User: What surface does this nanobody cover on its target, the bacterial 3-oxoacyl-[acyl-carrier-protein] reductase FabG?

Target: MNLGLSGRRAAVAAASSGLGLAAARALAAEGARVAICGRDRERLGAAVRSLGDGARGVIADVGTPEGATAFVREAQDALGGVDVLVTNAGGPPPGGFATTPLDAYHAALDLNLMSTVAMCRAAVPAMQERGWGRVVAITSITVRQPIPTMILSNTARAGATGFLKTLALEVAKDGVTVNSLLPGFHATERLRTLRGGDWDKVAGEIPAGRVGDPADFGSFVAFLCSEQARFVTGSAIPVDGGEYAGLL

Starting nanobody: EVQLVESGGGLVQPGGSLTLSCAASGSISGIANMAWYRQAPGKKRELVAGISIDGYIYYMDSVKGRFTISRDNAKNSVYLQMNSLRAEDTAVYYCAALVLPRGSIFKAIMYWGQGTLVTVSS

A model of the two together, with the target as the first chain:
């Protein structure tokens, strides 16, 4: 299957490790020219080298709207434009209502809502002018089913989902698709390094009987960016081994 | 079951420094995010600093620039370096970990250490 991604220019945020890196790898494997960002110069450099000679790295902190905007602008300069935008950022700290100070909400909103808004504002207008674009946001399955211990993430990522749906409906006529992926637990390289071991042996609460593989997640990101996915827009798609049991 | 043991608390003068440590043991494969909370006398326990599994860091406004959270991947430990301490920083400091039992996000639960006392006093 030819995904039509050869020569497309992809900006993948917060992609020096984890699911962002997995997305970048899958896009590069399909022939996209990829720019990634990260905050740590050494980790970013290693990630860029793993993506092949054509990949570009940008030091940026997408935890602020200014850093998120700067990443996209620098990716546009390095690649000559951006056809594919994968938004991604880390998660805020855990906690419930009583233990979360008010100022923590501002940081979480910047990290997981305003980062996506800023990157889309920087990238999407040019996609509309060209009549082709792909936005894929990596969020969380907790958007569908919030958990009590993650009030900051629940708040910010649900807000981002509302923004992405609204954007999708507006830009669809211009050949731009906007979707989000809602990962459940995936055994990223960072997590395996911290914990070691075979997570599949301890995944008894996931219907699939395993945790997610980042490479498979990245392949699905690449498919959503494909020519074949042009009719898929405005969607928030669980990638969670069936852990979310709701019908819709 | 995850066990969290804090250490490094004590008495310090204003402007001084302390490093808190938290070591995780037990079923540590399920630990996702780690954080430091504090509870001053007569106040609610509140988040001070957090570090996500992806390495994103949060600080409450009153400690930003003075406190540094870090994580040792090999030791399953989290640290809080506290500099320029003030009387307002006097509290019991708690380590917390978000744990995904058997890989389940929807069954995630917080585990708490027993706390370590930090007193900032002349």
């Amino acid at each position: 299957m030819n995904l039509g991604l050869s020569g497309r220019r992809a900006a993948v945020a917060a992609a020096s490790s984890g699911l962002g890196l997995a997305a970048a790898r899958a896009l590069a494997a399909e022939g996209a020219r990829v720019a990634i960002c990260g905050r740590d110069r050494e980790r970013l450099g290693a990630a860029v080298r793993s993506l092949g000679d054509g990949a570009r790295g940008v030091i940026a902190d997408v935890g602020t709207p200014e850093g998120a905007t700067a990443f996209v602008r620098e990716a546009q300069d390095a690649l000559g434009g951006v056809d594919v935008l994968v938004t991604n950022a880390g998660g805020p700290p855990p906690g419930g209502f009583a233990t979360t100070p008010l100022d923590a909400y501002h940081a979480a909103l910047d990290l997981n809502l305003m980062s996506t808004v800023a990157m889309c504002r920087a990238a999407v207008p040019a996609m509309q002018e060209r009549g082709w674009g792909r936005v894929v946001a990596i969020t969380s399955i907790t958007v569908r089913q919030p958990i009590p211990t993650m009030i900051l993430s629940n708040t910010a990522r649900a807000g981002a989902t509302g923004f992405l749906k609204t954007l999708a409906l507006e830009v669809a006529k211009d050949g731009v698709t906007v979707n989000s992926l809602l990962p459940g637990f995936h055994a990223t390289e960072r997590l395996r390094t911290l914990r070691g071991g075979d997570w599949d042996k301890v995944a008894g609460e996931i219907p699939a009987g395993r945790v997610g593989d980042p490479a498979d997640f990245g392949s699905f990101v690449a498919f959503l960016c494909s020519e074949q996915a042009r009719f898929v827009t405005g969607s928030a798609i669980p990638v969670d081994g069936g852990e979310y049991a709701g019908l819709l | 079951e995850v066990q969290l043991v804090e250490s490094g608390g004590g008495l310090v003068q204003p402007g001084g420094s302390l490093t808190l440590s938290c070591a995780a043991s037990g079923s540590i494969s399920g630990i996702a995010n780690m954080a430091w909370y504090r509870q001053a006398p007569g106040k609610k326990r509140e988040l001070v600093a957090g570090i996500s599994i992806d390495g994103y860091i949060y600080y409450m406004d009153s400690v930003k620039g003075r406190f540094t959270i870090s994580r040792d991947n090999a030791k399953n430990s989290v640290y809080l370096q506290m500099n320029s301490l003030r009387a307002e920083d006097t509290a019991v400091y708690y380590c917390a970990a978000l744990v995904l039992p058997r890989g389940s996000i929807f069954k995630a639960i917080m585990y708490w250490g027993q706390g370590t006392l930090v007193t900032v006093s002349s």

Expert: It covers the target's proline-rich loop around Pro94, a largely hydrophobic patch including Ile141, Met150 and Phe185, and charged residues such as Arg190, Arg195, Glu205 and Glu243. Every structure and binding effect described here is predicted by computation, not measured. Numbering is sequential along each chain and follows no antibody scheme.

User: In the binder's CDR2, what happens with serine 52 to methionine plus aspartate 54 to threonine?

Expert: The mutant ranks far lower than the starting design, which remains the current lead. Binder Ser52 originally hydrogen-bonds to the backbone of target Gly91, and binder Asp54 rests against target Gly90. The mutant cannot be placed reliably. Methionine may be too bulky so near the target backbone, but neither substitution is tested alone.

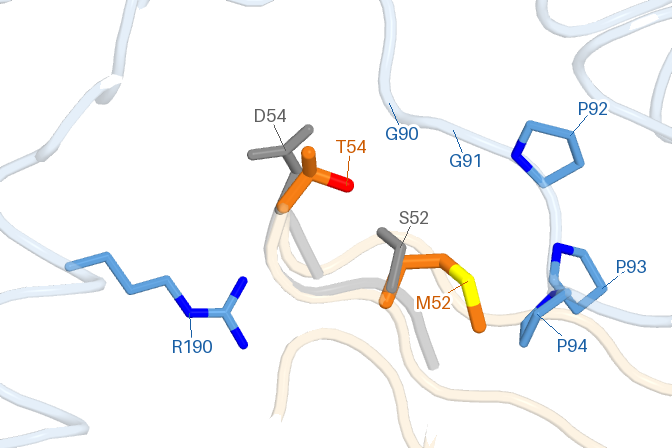
Serine 52 to methionine and aspartate 54 to threonine near target Gly90 and Gly91, with old side chains gray, new ones orange and target residues blue. The close-ups each come from a single predicted structure, whose polar contacts are dashed; a bond that most other predictions lack is treated as absent in the text.

User: And tyrosine 56 to lysine?

Expert: It scores far below the current lead. Binder Tyr56 lies against target Leu111, whereas the lysine mutant has no dependable pose. A positive charge may be poorly suited to a spot beside that leucine and near target Arg39.

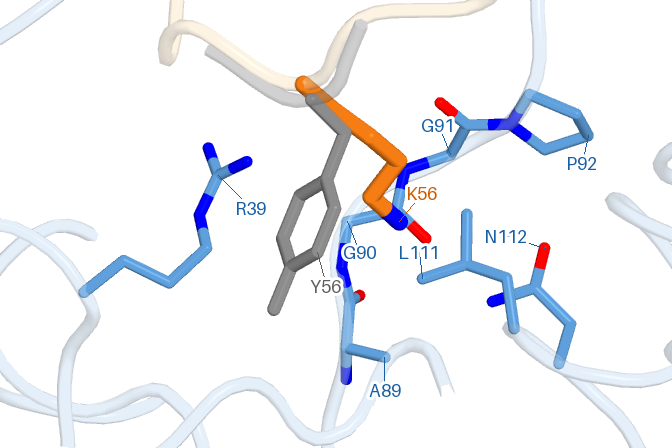
Tyrosine 56 to lysine, laid onto the earlier design's pose, near target Arg39 and Leu111.

User: What about tyrosine 56 to lysine together with phenylalanine 106 to valine?

Expert: This pair also underperforms heavily in silico. In CDR3, binder Phe106 contacts target Ile141, Gln145, Ile147, Glu243 and Tyr244. No trustworthy pose emerges for the mutant, and since the lysine alone causes a large drop, valine's effect is unknown.

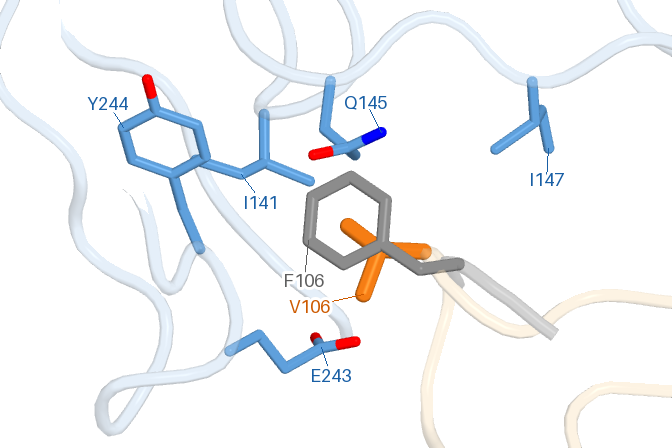
Phenylalanine 106 to valine among target Ile141, Ile147 and Tyr244.

User: How do leucine 98 to phenylalanine and arginine 102 to tyrosine fare?

Expert: The modelled interaction gets much weaker. Binder Phe98 keeps leucine's contacts with target Pro94, Thr149 and Met150 and adds Ile147. Binder Tyr102 gives up arginine's salt bridge to target Glu205 and lies against Lys201 instead. Some CDR1 and CDR2 contacts disappear too, so the rings may shift the binder's seating.

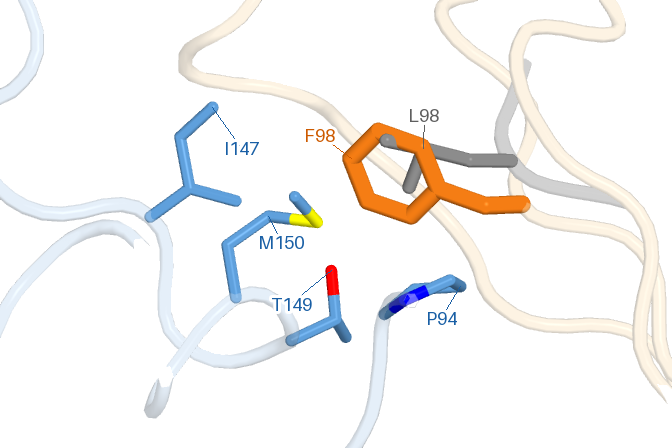
Leucine 98 to phenylalanine beside target Pro94, Ile147, Thr149 and Met150.

User: What comes of isoleucine 28 to valine with leucine 100 to lysine?

Expert: The ranking is essentially unchanged, so neither is kept. Binder Val28 touches target Arg195 where isoleucine makes a backbone hydrogen bond, and binder Lys100 only grazes target Phe185, which leucine sits against. These contacts do not explain why the ranking holds.

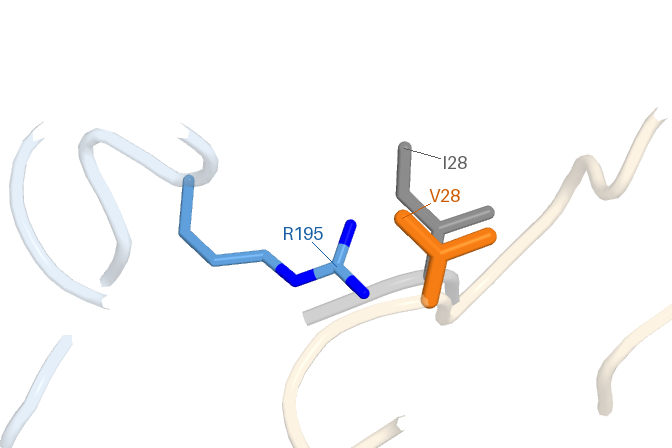
Isoleucine 28 to valine next to target Arg195.

User: And methionine 110 to leucine?

Expert: This mutant outperforms the starting design in silico and becomes the current lead. Both CDR3 side chains meet target Pro94 and Thr149, so the branched, less flexible leucine may simply fit that surface better. Elsewhere, binder Ile28 gains packing against target Arg195, while binder Ser29, Ile31 and Ser52 lose hydrogen bonds.

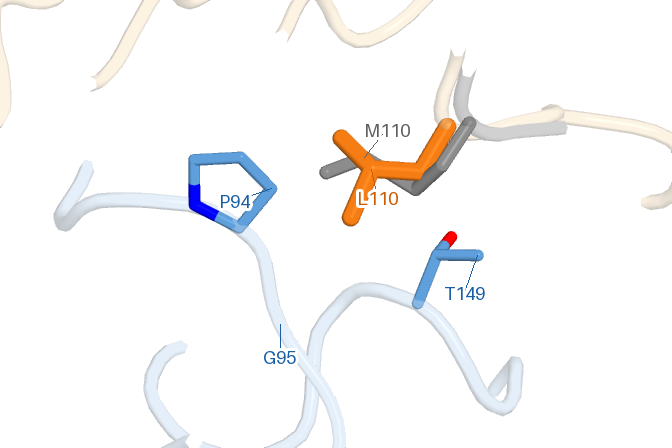
Methionine 110 to leucine beside target Pro94, Gly95 and Thr149.

User: What do tyrosine 58 to leucine and arginine 102 to serine do?

Expert: They score about level with the current lead and are dropped. Binder Leu58 retains target Pro93 and Ala107 but loses Ala104 and the hydrogen bond to Asp103. Binder Ser102 still touches target Glu205 without a salt bridge. That bridge therefore looks dispensable, unless other changes compensate.

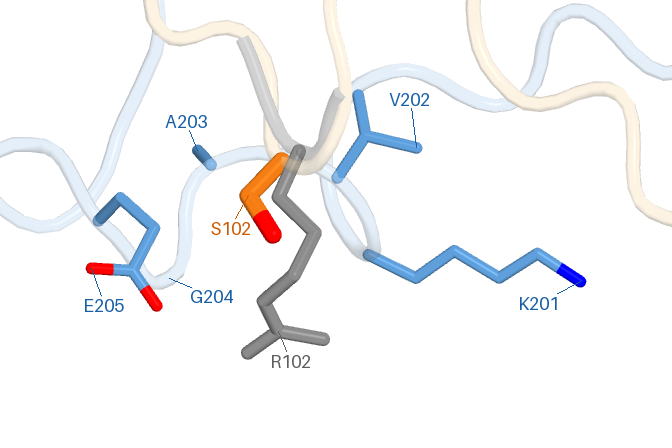
Arginine 102 to serine near target Gly204 and Glu205.

User: How about isoleucine 31 to leucine with glycine 103 to lysine?

Expert: The pair is expected to reduce affinity sharply. Binder residue 31 has only glancing contact either way. Binder Gly103 forms a backbone-to-backbone hydrogen bond with target Val202, which lysine exchanges for contact with target Glu205. A side chain here may distort CDR3, though the pairing leaves the cause open.

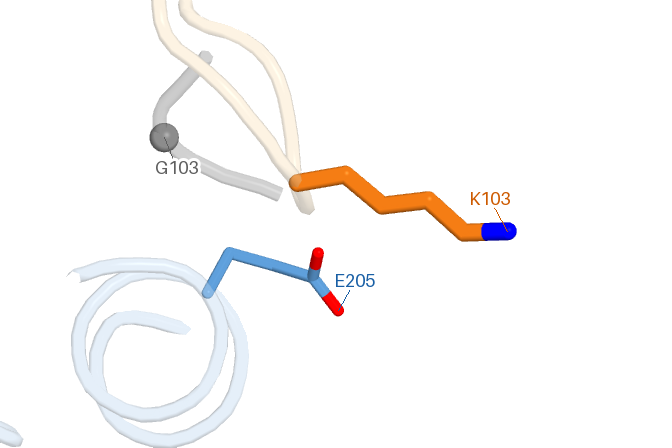
Glycine 103 to lysine near target Glu205, with the old binder laid onto the new pose.

User: What about isoleucine 53 to leucine and tyrosine 56 to glutamine?

Expert: The mutant ranks higher, and both substitutions join Leu110 in the current lead. Binder Leu53 preserves contact with target Arg190 and Leu191, including the backbone hydrogen bond to Arg190. Binder Gln56 keeps target Leu111 and trades Pro92 for Gly90. Position 56 apparently needs no ring, and neutral glutamine may suit it where lysine does not, but either substitution could supply the gain.

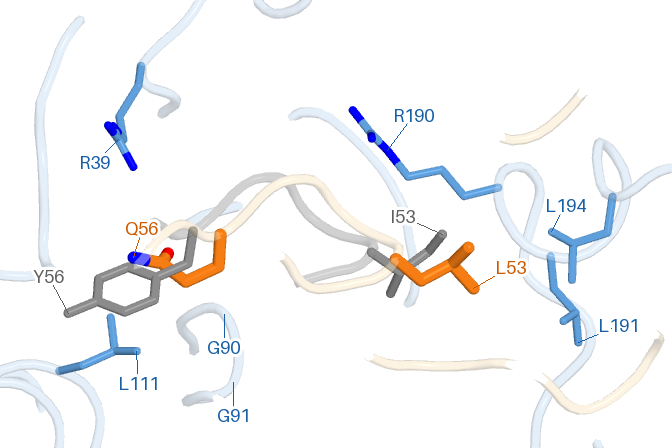
Isoleucine 53 to leucine and tyrosine 56 to glutamine near target Gly90, Leu111, Arg190 and Leu191.

User: And tyrosine 58 to methionine plus phenylalanine 106 to leucine?

Expert: Together they are expected to enhance affinity, and both are carried forward. Binder Met58 loses target Ala104 and the Asp103 hydrogen bond, but lies along Pro92, Pro93, Ala107 and Ala108, a nonpolar surface that plausibly suits it. Binder Leu106 swaps target Ile147 for Thr142 and keeps its backbone hydrogen bond to Glu243. The binder's framework residues Glu46 and Met60 also gain contacts. The credit cannot be divided between the substitutions.

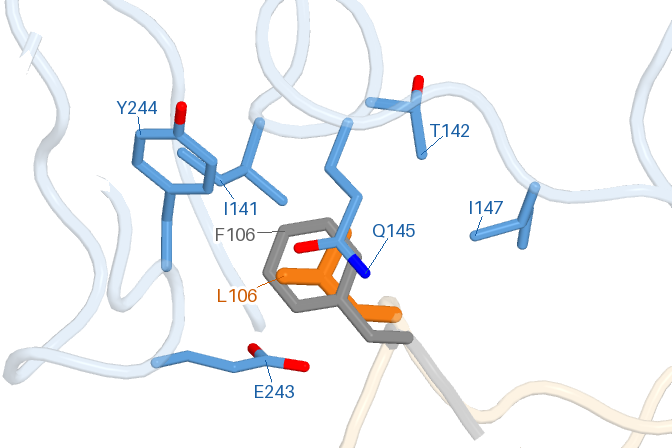
Phenylalanine 106 to leucine among target Ile141, Thr142, Glu243 and Tyr244.

User: What happens with asparagine 33 to glycine?

Expert: The modelled interaction stays about as strong, and the current lead stands. In CDR1, binder Asn33 hydrogen-bonds to the backbone of target Pro92 and touches Pro94. Glycine makes no lasting contact, suggesting that those interactions add little overall.

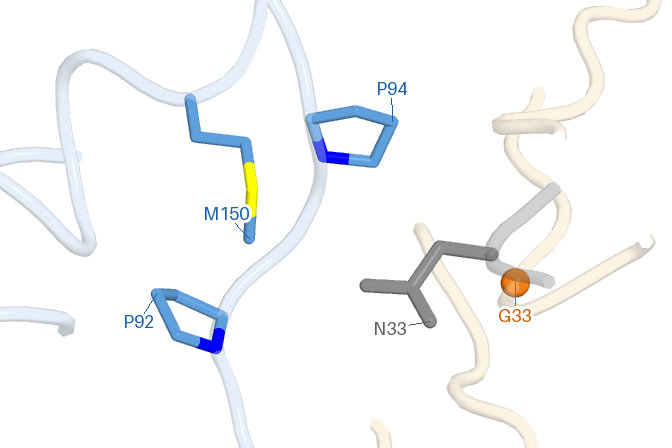
Asparagine 33 to glycine near target Pro92, Pro94 and Met150.

User: And leucine 53 to aspartate?

Expert: It ranks alongside the current lead and is not adopted. In this lead, binder Leu53 only brushes target Arg190, Leu191 and Leu194, and aspartate just skims Leu191. Such loose contact may explain why a charge is tolerated. Binder Asp54 also gains a backbone hydrogen bond to target Arg43.

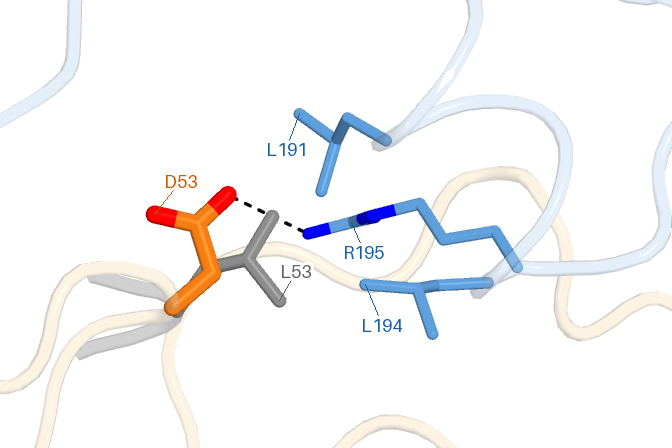
Leucine 53 to aspartate near target Leu191, Leu194 and Arg195.

User: How do serine 29 to alanine and aspartate 54 to serine compare?

Expert: Predicted affinity hardly moves, so the current lead is retained. Binder residue 29 goes from fleeting contact to a backbone hydrogen bond with target Arg195 and packing against Trp199. Binder residue 54 loses its backbone hydrogen bond to target Arg190. The effects may cancel, or both may be small.

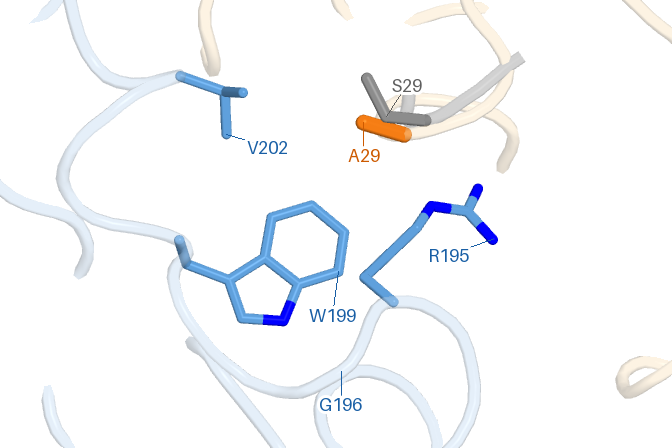
Serine 29 to alanine beside target Arg195 and Trp199.

User: What about leucine 98 to tyrosine with arginine 102 to histidine?

Expert: The mutant scores below the current lead. Binder Tyr98 gains target Ile147 but loses Thr149, and binder His102 touches target Glu205 without the salt bridge. Since serine at 102 is tolerated in another pairing, the ring at 98 is the likelier cause, although a ring at 102 could also be responsible.

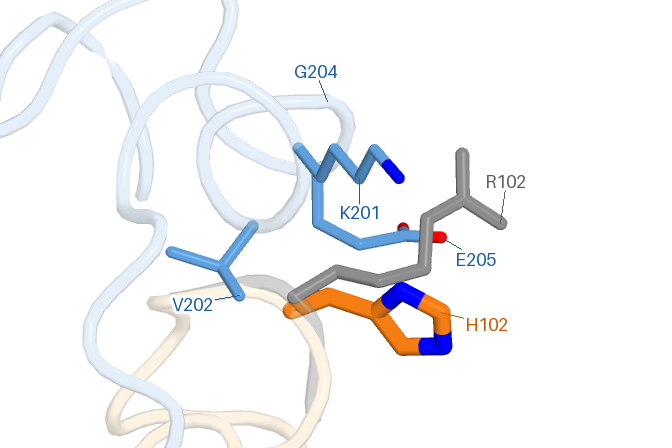
Arginine 102 to histidine near target Gly204 and Glu205.

User: Which design is best overall?

Expert: The best combines isoleucine 53 to leucine, tyrosine 56 to glutamine, tyrosine 58 to methionine, phenylalanine 106 to leucine and methionine 110 to leucine. It ranks far higher than the start, and its interface is predicted with confidence.

Final nanobody: EVQLVESGGGLVQPGGSLTLSCAASGSISGIANMAWYRQAPGKKRELVAGISLDGQIMYMDSVKGRFTISRDNAKNSVYLQMNSLRAEDTAVYYCAALVLPRGSILKAILYWGQGTLVTVSS

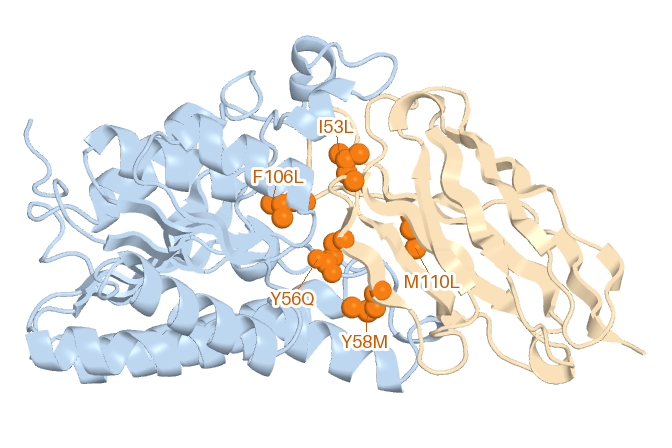
The whole final complex, with the target pale blue, the binder pale orange and side chains that differ from the start as orange spheres.

User: What does this target want from a binder?

Expert: The predictions favor nonaromatic, hydrophobic side chains on its nonpolar patches. Binder Leu98 and Leu110 meet target Pro94 and Thr149, binder Met58 covers target Pro93 and Ala107, and binder Ile105 and Leu106 sit against target Ile141 while their backbones hydrogen-bond to Glu243. Neutral Gln56 on the binder appears to suit target Leu111. Binder Tyr37, Leu47 and Lys107 add contacts, though their importance is untested.

The predictions are fairly tolerant of the substitutions tried at binder positions 28, 29, 33, 53 and 100. They argue most clearly against lysine at binder position 56. On the weaker evidence of paired substitutions, they also favor keeping the binder's Ser52 and Gly103 small and avoiding aromatic rings at 98 and 102.